# Shaping a minibinder against ribonuclease VapC

Our target is ribonuclease VapC from a Deltaproteobacteria bacterium, a member of a family known as the toxins of bacterial toxin–antitoxin systems.

Target sequence: MIAFFDTSVHIGLLRGALSPAAVLREVGRAPIRLSPVVASELLRGTSGRTRRTVARLVRRLLPLEPPSWRECWIEAGWLLPRIFPDHEEVGLARLQNDALLALTARHTGAILLSRDAHFAAFRRHVPFALTTLG

We begin with a helical minibinder of 72 residues: NNEKEIDEILKIVDELDDIDVEDLSSRISYLSKKLPPKEFKQLVGFLLYLRMTKGPGGEAFKLIKKIYDELN

A model of the two together, with the target as the first chain:
């Protein structure tokens, strides 16, 4: 089993808001990989000293990618209106990234760890391994 | 000015997978004396986070986890 985190878990660990021990209990011995979607969000969202630390993290972790990004993007287009029929009231860019992560988990079999409640909505429509952290 | 401490932290991060456990212990001990307690706790948590991405186990992991548990 491979594990990967969304941005909320990485940020929580970087800022000390999330216990590394709590994450370790959930991942066990599973290798931890990094989605390019999350890497982009981390790099985009940090500056100064934290950005240097994030850059090292991005280089350290092996990538996790679905078999086809093309199919995941198209599949997200079908999926998002079903889960969020009023998606014009919600940030579409964030929902798109969350869909890509959920579909990455589905098509790789990796377990996604997240602090974000939005993934429960995706899980009700698409089977994938999900652990929600507090 | 804490540039010295930042440089030491970055060196530990860059060497984390290959560092001798006694050397790591000495460097963490040095930083415990130079950093405010809250920043030191965050550093140890960050080191545990980085080290666990290579899988649990090994002397460096055990040391970092032990220090983290003592702080928490």
């Amino acid at each position: 089993m491979i594990a990967f985190f969304d941005t909320s878990v990485h940020i929580g660990l970087l800022r000390g808001a999330l216990s590394p021990a709590a994450v370790l209990r959930e991942v066990g011995r599973a290798p931890i990989r990094l989605s390019p979607v999350v890497a982009s969000e981390l790099l985009r969202g940090t500056s100064g000293r934290t950005r240097r630390t994030v850059a090292r993290l991005v280089r350290r972790l092996l990538p996790l990618e679905p078999p086809s990004w093309r199919e995941c993007w198209i599949e997200a287009g079908w999926l998002l209106p079903r889960i969020f029929p009023d998606h014009e009231e919600v940030g579409l860019a964030r929902l798109q990234n969350d869909a890509l992560l959920a579909l990455t988990a589905r098509h790789t079999g990796a377990i996604l760890l997240s602090r974000d409640a939005h993934f429960a909505a995706f899980r009700r429509h698409v089977p994938f391994a999900l652990t929600t952290l507090g | 000015n804490n540039e010295k401490e930042i440089d030491e932290i970055l060196k530990i991060v860059d060497e984390l997978d290959d560092i001798d456990v006694e050397d790591l212990s000495s460097r963490i001990s040095y930083l415990s004396k130079k950093l405010p307690p809250k920043e030191f706790k965050q550093l140890v948590g960050f080191l545990l986070y980085l080290r666990m991405t290579k899988g649990p186990g090994g002397e460096a992991f055990k040391l970092i986890k032990k220090i983290y548990d003592e702080l928490n």

The site is mostly helical. The target presents a hydrophobic patch, including Leu13, Leu14, Pro20, Val23, Leu24 and Leu57, bordered by Arg49, Arg52, Arg56 and Arg60. Our binder lays helix 3 across the patch, with helices 1 and 4 on either side.

Every structure and binding effect here is predicted, and none is measured. Each design mutates the best design so far, and mutated positions always belong to the binder.

## R51Q+M52T+P56I

In silico, R51Q+M52T+P56I should sharply lower affinity, and no reliable complex emerges. Met52, in helix 3, had rested on the target's Val23 and Leu24, and the loop residue Pro56 on its Leu24 and Arg29, while Arg51 hardly reached the target. Threonine may be too short to replace methionine, but we cannot separate the three mutations.

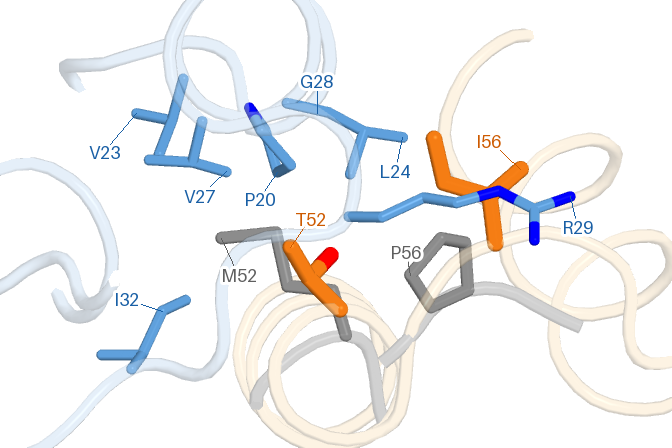
M52T and P56I near the target's Val23, Leu24 and Arg29, with old side chains gray, new ones orange and target residues blue. In every panel, a dashed line is a polar contact in that particular model; the description keeps to bonds found in a majority of the models.

## L48S+Y68F

Against the starting design, L48S+Y68F is predicted to be much worse, with no dependable pose. Leu48 and Tyr68, from helices 3 and 4, both covered the target's Pro20, and Tyr68 hydrogen-bonded to its Ser19. We are removing a hydrophobic side chain and a hydroxyl together, so either could matter.

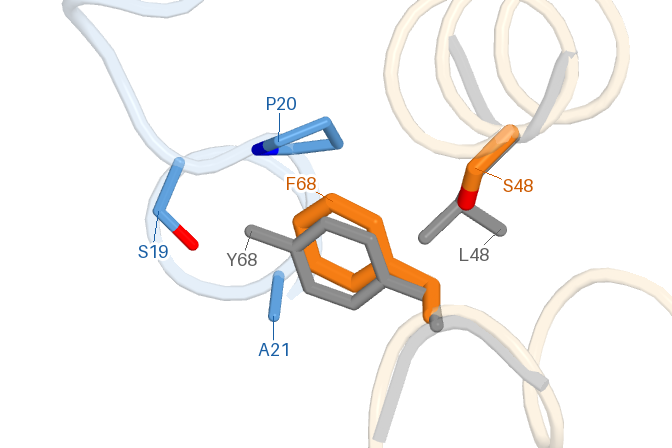
L48S and Y68F, laid onto the earlier pose, beside the target's Ser19 and Pro20.

## Q42H

With Q42H, we have a tighter predicted binder. Gln42, in helix 3, only grazed the target's Arg15. Histidine packs against that arginine and hydrogen-bonds to the backbone of target Leu14. Its ring offers both a flat face and a polar nitrogen, which plausibly explains the gain. We carry it forward.

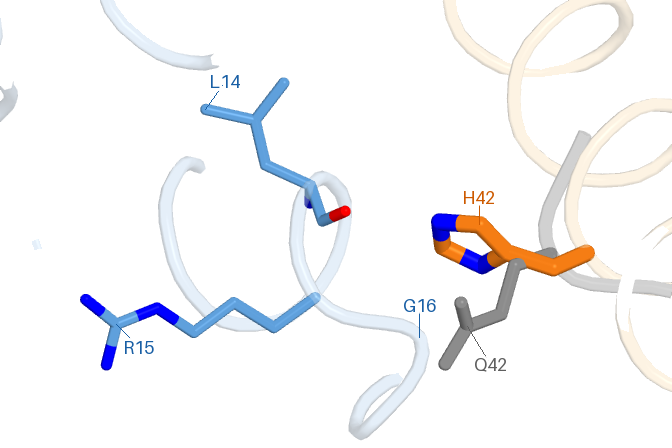
Q42H beside the target's Leu14, Arg15 and Gly16.

## L10E+L16Y+K65V

For L10E+L16Y+K65V, predicted binding holds about steady. In helix 1, position 10 trades packing on the target's Arg52 and Arg56 for a salt bridge to its Arg49. Tyr16 makes no lasting contact, and Val65 gives up lysine's packing on target Leu24. Gains and losses may cancel, and we keep none of these mutations.

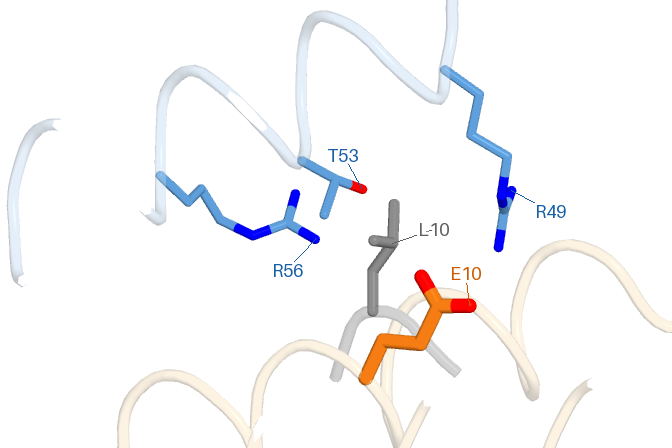
L10E near the target's Arg49 and Arg56, with the old binder laid onto the new pose.

## L10Q+H42D+P56E

Computationally, L10Q+H42D+P56E should cut affinity severely, leaving no trustworthy pose. Leu10 had packed on the target's Arg52 and Arg56, His42 on its Arg15, and Pro56 on its Arg29. Acids might seem natural partners for arginines, but aspartate cannot reproduce histidine's ring, which is one possible cause.

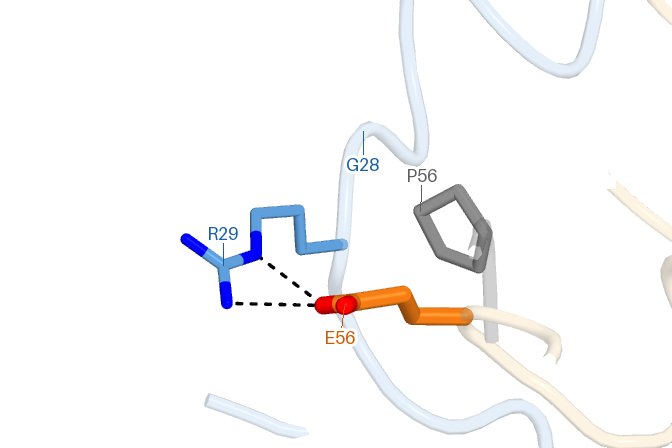
P56E beside the target's Gly28 and Arg29.

## H42N+T53V+P56Q

Compared with the best design so far, H42N+T53V+P56Q comes out far worse in prediction, without a credible complex. We lose the histidine ring again, along with the proline against target Arg29. Valine also lacks the hydroxyl that the binder's Thr53, in helix 3, offered to target Arg60. No single mutation can be blamed.

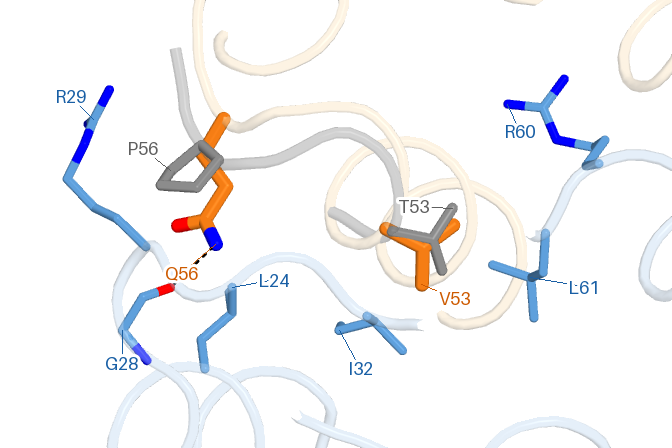
T53V and P56Q near the target's Arg29, Arg60 and Leu61.

## L10S+L48F

Next is L10S+L48F, and the resulting binder is modelled as tighter. Ser10 gives up leucine's packing and finds no stable partner. But where Leu48 reached only the target's Pro20, phenylalanine spreads over Pro20, Ala21 and Leu24. That broader hydrophobic cover is the likelier explanation, although it is not tested alone. Both mutations stay.

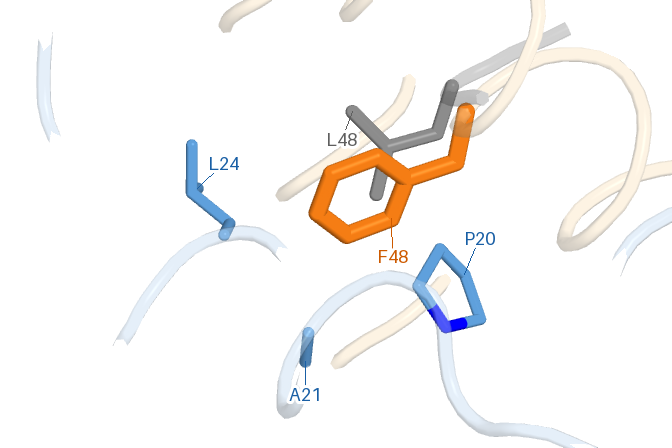
L48F against the target's Pro20, Ala21 and Leu24.

## T53V

For T53V alone, predicted binding is lower. Valine keeps threonine's packing on target Leu61 and adds Ile32, but forfeits the hydrogen bond to target Arg60. In this setting, the extra packing apparently does not repay the lost polar contact.

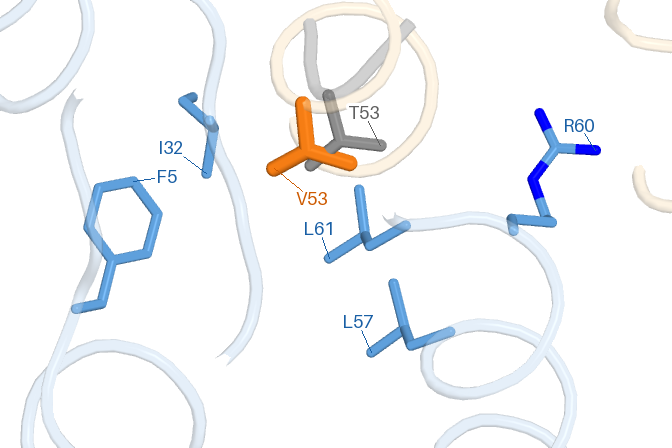
T53V among the target's Ile32, Arg60 and Leu61.

## M52Q

In silico, M52Q should lower affinity drastically, and the model finds no convincing pose. Glutamine is close to methionine in length, but it brings a polar amide to the target's Val23 and Leu24. Because this mutation stands alone, we have good reason to infer that position 52 needs hydrophobic character.

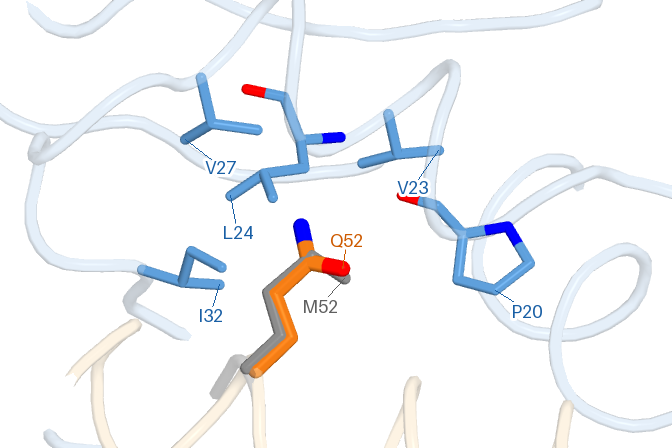
M52Q, laid onto the earlier pose, near the target's Val23 and Leu24.

## T53E+K65F

Set against the best design so far, T53E+K65F is predicted to fare much worse, with no settled pose. Lys65 only brushed the target's Leu24, whereas the binder's Thr53 sat against its Leu61 and bonded to its Arg60. Glutamate could pair with that arginine, but may instead bury a charge among hydrophobic residues.

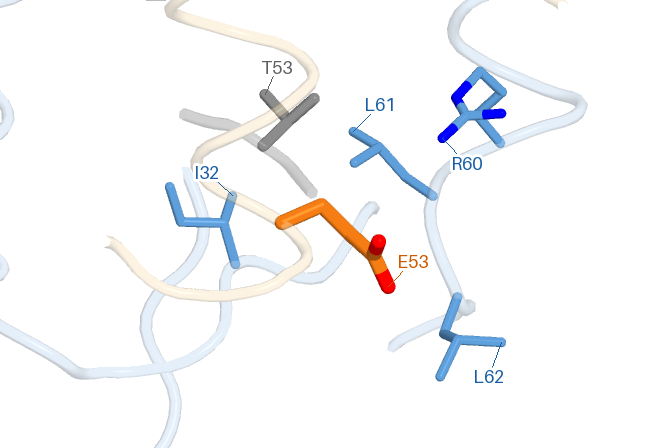
T53E near the target's Ile32, Arg60 and Leu61.

## L50E+K54A

With L50E+K54A, both in helix 3, the binder is expected to be looser. Leu50 had packed on target Leu57 and made a backbone hydrogen bond to target Arg60; glutamate merely skims that area. Position 54 has little contact before or after, so the lost leucine packing is the more likely cost.

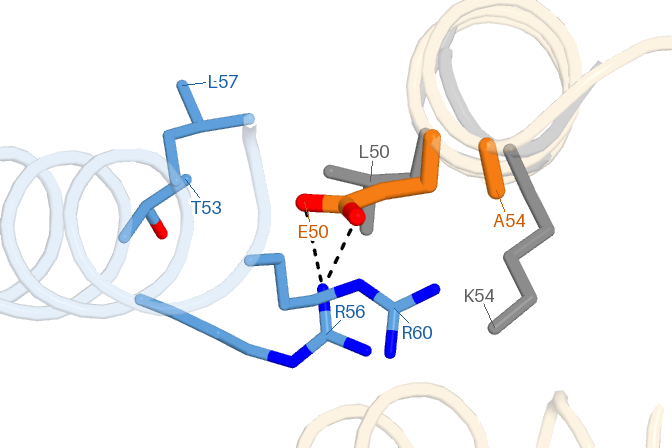
L50E and K54A near the target's Arg56, Leu57 and Arg60.

## Y49L+M52Q+F61L

For Y49L+M52Q+F61L, computed binding is far lower, and no reliable complex forms. Tyr49, in helix 3, had hydrogen-bonded to the target's His10 while packing on its Leu13, Leu14 and Leu57; Phe61 was peripheral. Since M52Q has this effect by itself, we learn little about the other two.

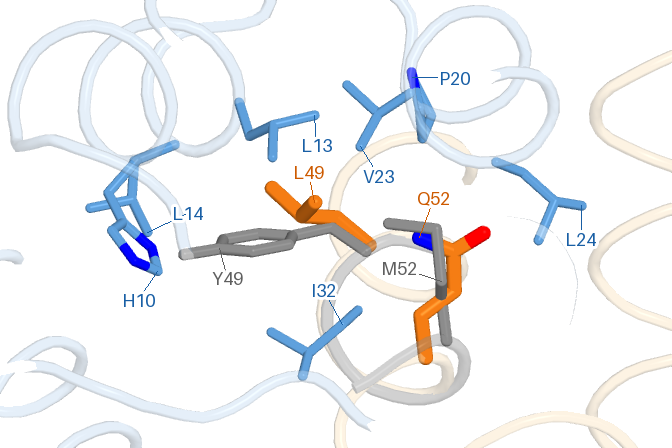
Y49L and M52Q, laid onto the earlier pose, near the target's His10, Leu14 and Val23.

## L50Q+K54D+Y68L

In the model, L50Q+K54D+Y68L should weaken affinity greatly, and the binder shifts on the target. Gln50 loses the packing on target Leu57, and Asp54 finds no steady partner. Leu68 keeps target Pro20 but loses Ser19 and Ala21. The shift also brings the binder's Lys11 near target Arg49, a potentially repulsive pairing.

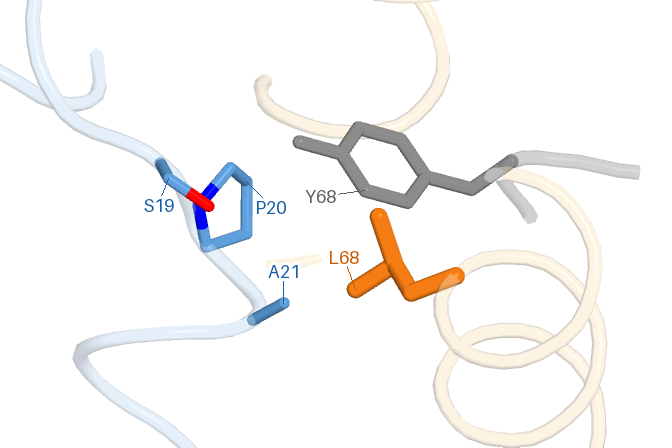
Y68L beside the target's Ser19, Pro20 and Ala21.

## I6K+F46V+P56Q

Relative to the best design so far, I6K+F46V+P56Q is predicted to be better. Lys6, in helix 1, makes no lasting contact. Val46, in helix 3, keeps target Leu14 but releases target Thr53, which now hydrogen-bonds to the binder's Asp14. Gln56 preserves proline's packing on target Leu24 and adds a hydrogen bond to the backbone of target Gly28. Either new bond could help, and all three mutations go forward.

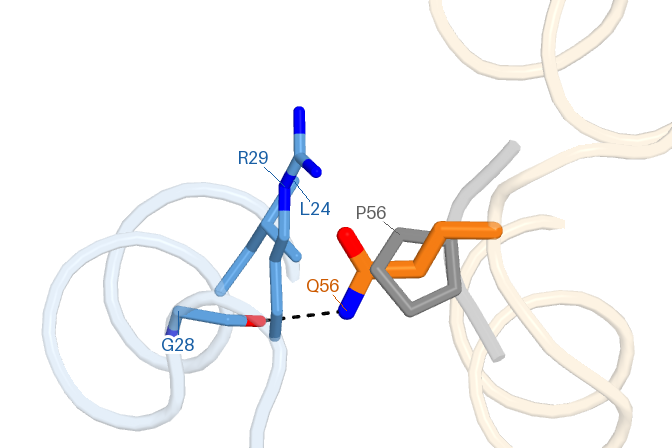
P56Q beside the target's Leu24, Gly28 and Arg29.

## D7Y+Y68F

Now we take D7Y+Y68F, and the binder is predicted to be about as tight as before. Position 7, in helix 1, goes from slight contact to nothing steady. Phe68 retains target Pro20 while losing Ala21 and the hydrogen bond to Ser19. The hydroxyl therefore looks dispensable here, which points toward L48S in the earlier pairing. Neither mutation is kept.

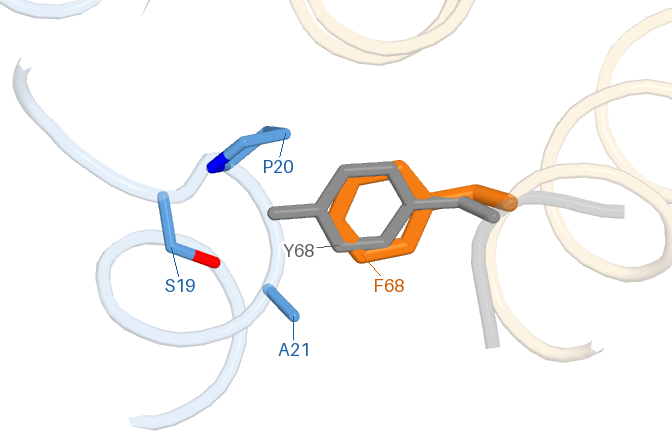
Y68F beside the target's Ser19, Pro20 and Ala21.

## D17L+L50F+K54R

For D17L+L50F+K54R, expected binding is lower. The loop residue Asp17 had formed salt bridges with the target's Arg56 and Arg60, and leucine only packs on Arg56. Phe50 reaches target Leu14 but loses the backbone bond to Arg60. Arg54, like lysine, holds a positive charge beside that arginine. Leaving the target's charges less well paired probably contributes.

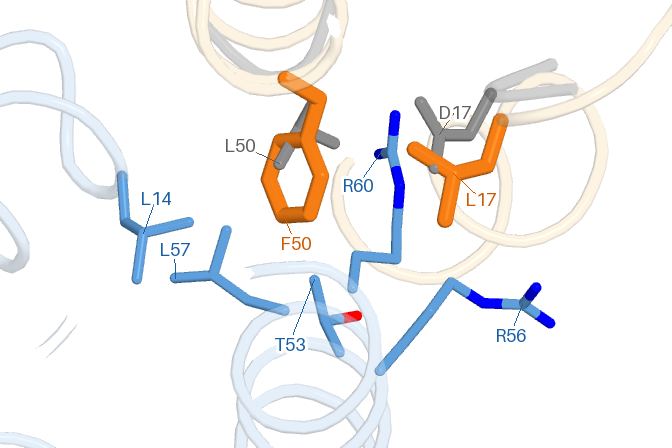
L50F and D17L near the target's Leu14, Arg56, Leu57 and Arg60.

## Y49E+Y68F

In silico, Y49E+Y68F should reduce affinity steeply, with no dependable pose remaining. We have seen this same parent tolerate Y68F alongside D7Y, so suspicion falls on Y49E. It puts a charge where an aromatic ring lay among the target's Leu13, Leu14 and Leu57.

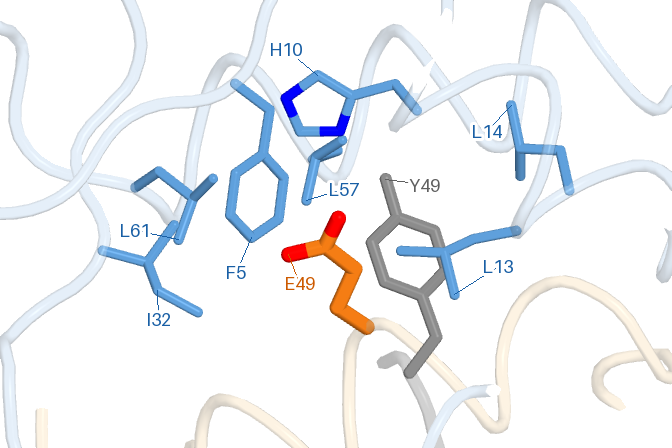
Y49E near the target's His10, Leu13, Leu14 and Leu57.

## T53V+K54E

Against the best design so far, T53V+K54E is computed to be better. Val53 gives up the hydrogen bond to target Arg60 and settles against the target's Phe5, Ile32 and Leu61. Glu54 replaces a like-charge encounter with salt bridges to target Arg56 and Arg60.

Recall that T53V alone was unfavorable in an earlier design. Glutamate plausibly takes over the pairing with Arg60, freeing position 53 to be hydrophobic, though K54E is never tested alone. We keep both.

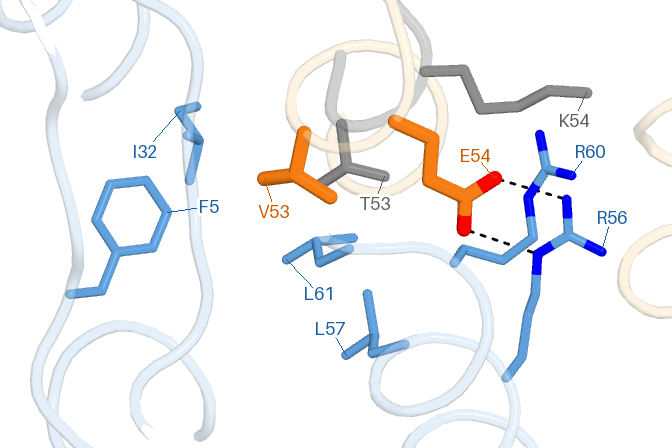
T53V and K54E among the target's Phe5, Ile32, Arg56, Arg60 and Leu61.

## K11E+G45A

With K11E+G45A, the binder is modelled as roughly as tight as the best design so far. Position 11 has no steady target contact with either charge. Ala45, in helix 3, adds a methyl group against target Pro20, evidently to little effect. We leave both behind.

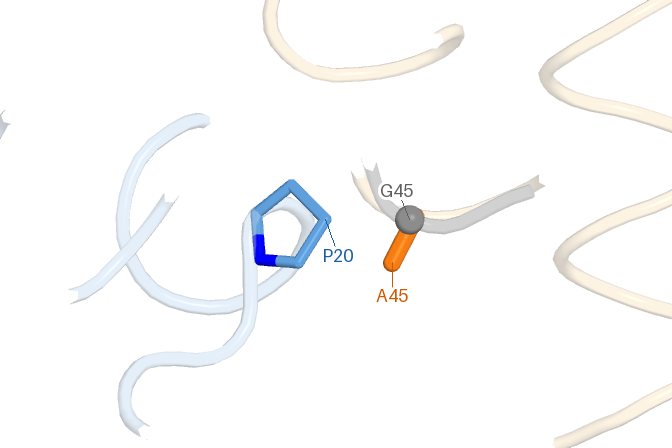
G45A beside the target's Pro20.

## What this target wants

The best design overall carries I6K+L10S+Q42H+F46V+L48F+T53V+K54E+P56Q, and its predicted binding is far better than the start's, with a confidently modelled interface.

Final sequence: NNEKEKDEISKIVDELDDIDVEDLSSRISYLSKKLPPKEFKHLVGVLFYLRMVEGQGGEAFKLIKKIYDELN

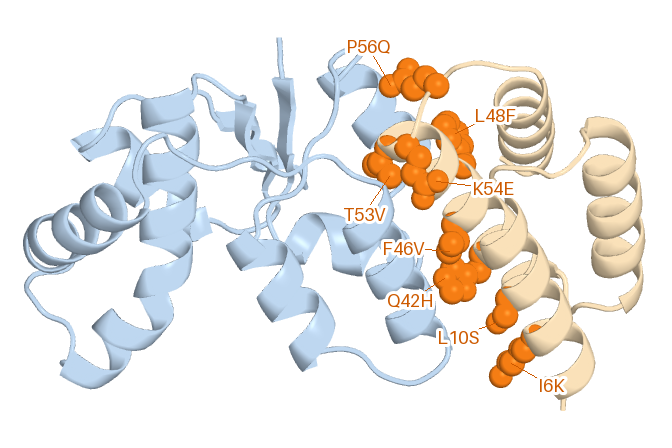
The whole final complex, with the target pale blue, the binder pale orange and side chains that differ from the start as orange spheres.

The predictions favor a hydrophobic face on the binder's helix 3. Phe48 covers the target's Pro20, Ala21 and Leu24; Tyr49 lies among its leucines and bonds to His10; Leu50 meets Leu57; and Met52 rests on Val23 and Leu24. Valine suits position 53 when Glu54 accompanies it.

Around that face, they favor well-placed polar groups. The binder's His42 and Gln56 bond to target backbone, while its Asp17 and Glu54 pair with the target's Arg56 and Arg60. Position 68 can be either tyrosine or phenylalanine, and helix 1 tolerates considerable change.

What the predictions suggest avoiding is a small polar or charged side chain at 48, 49, 50 or 52, even a glutamine in place of Met52, along with burying an acid at 53 or stripping target Arg60 of its polar partners.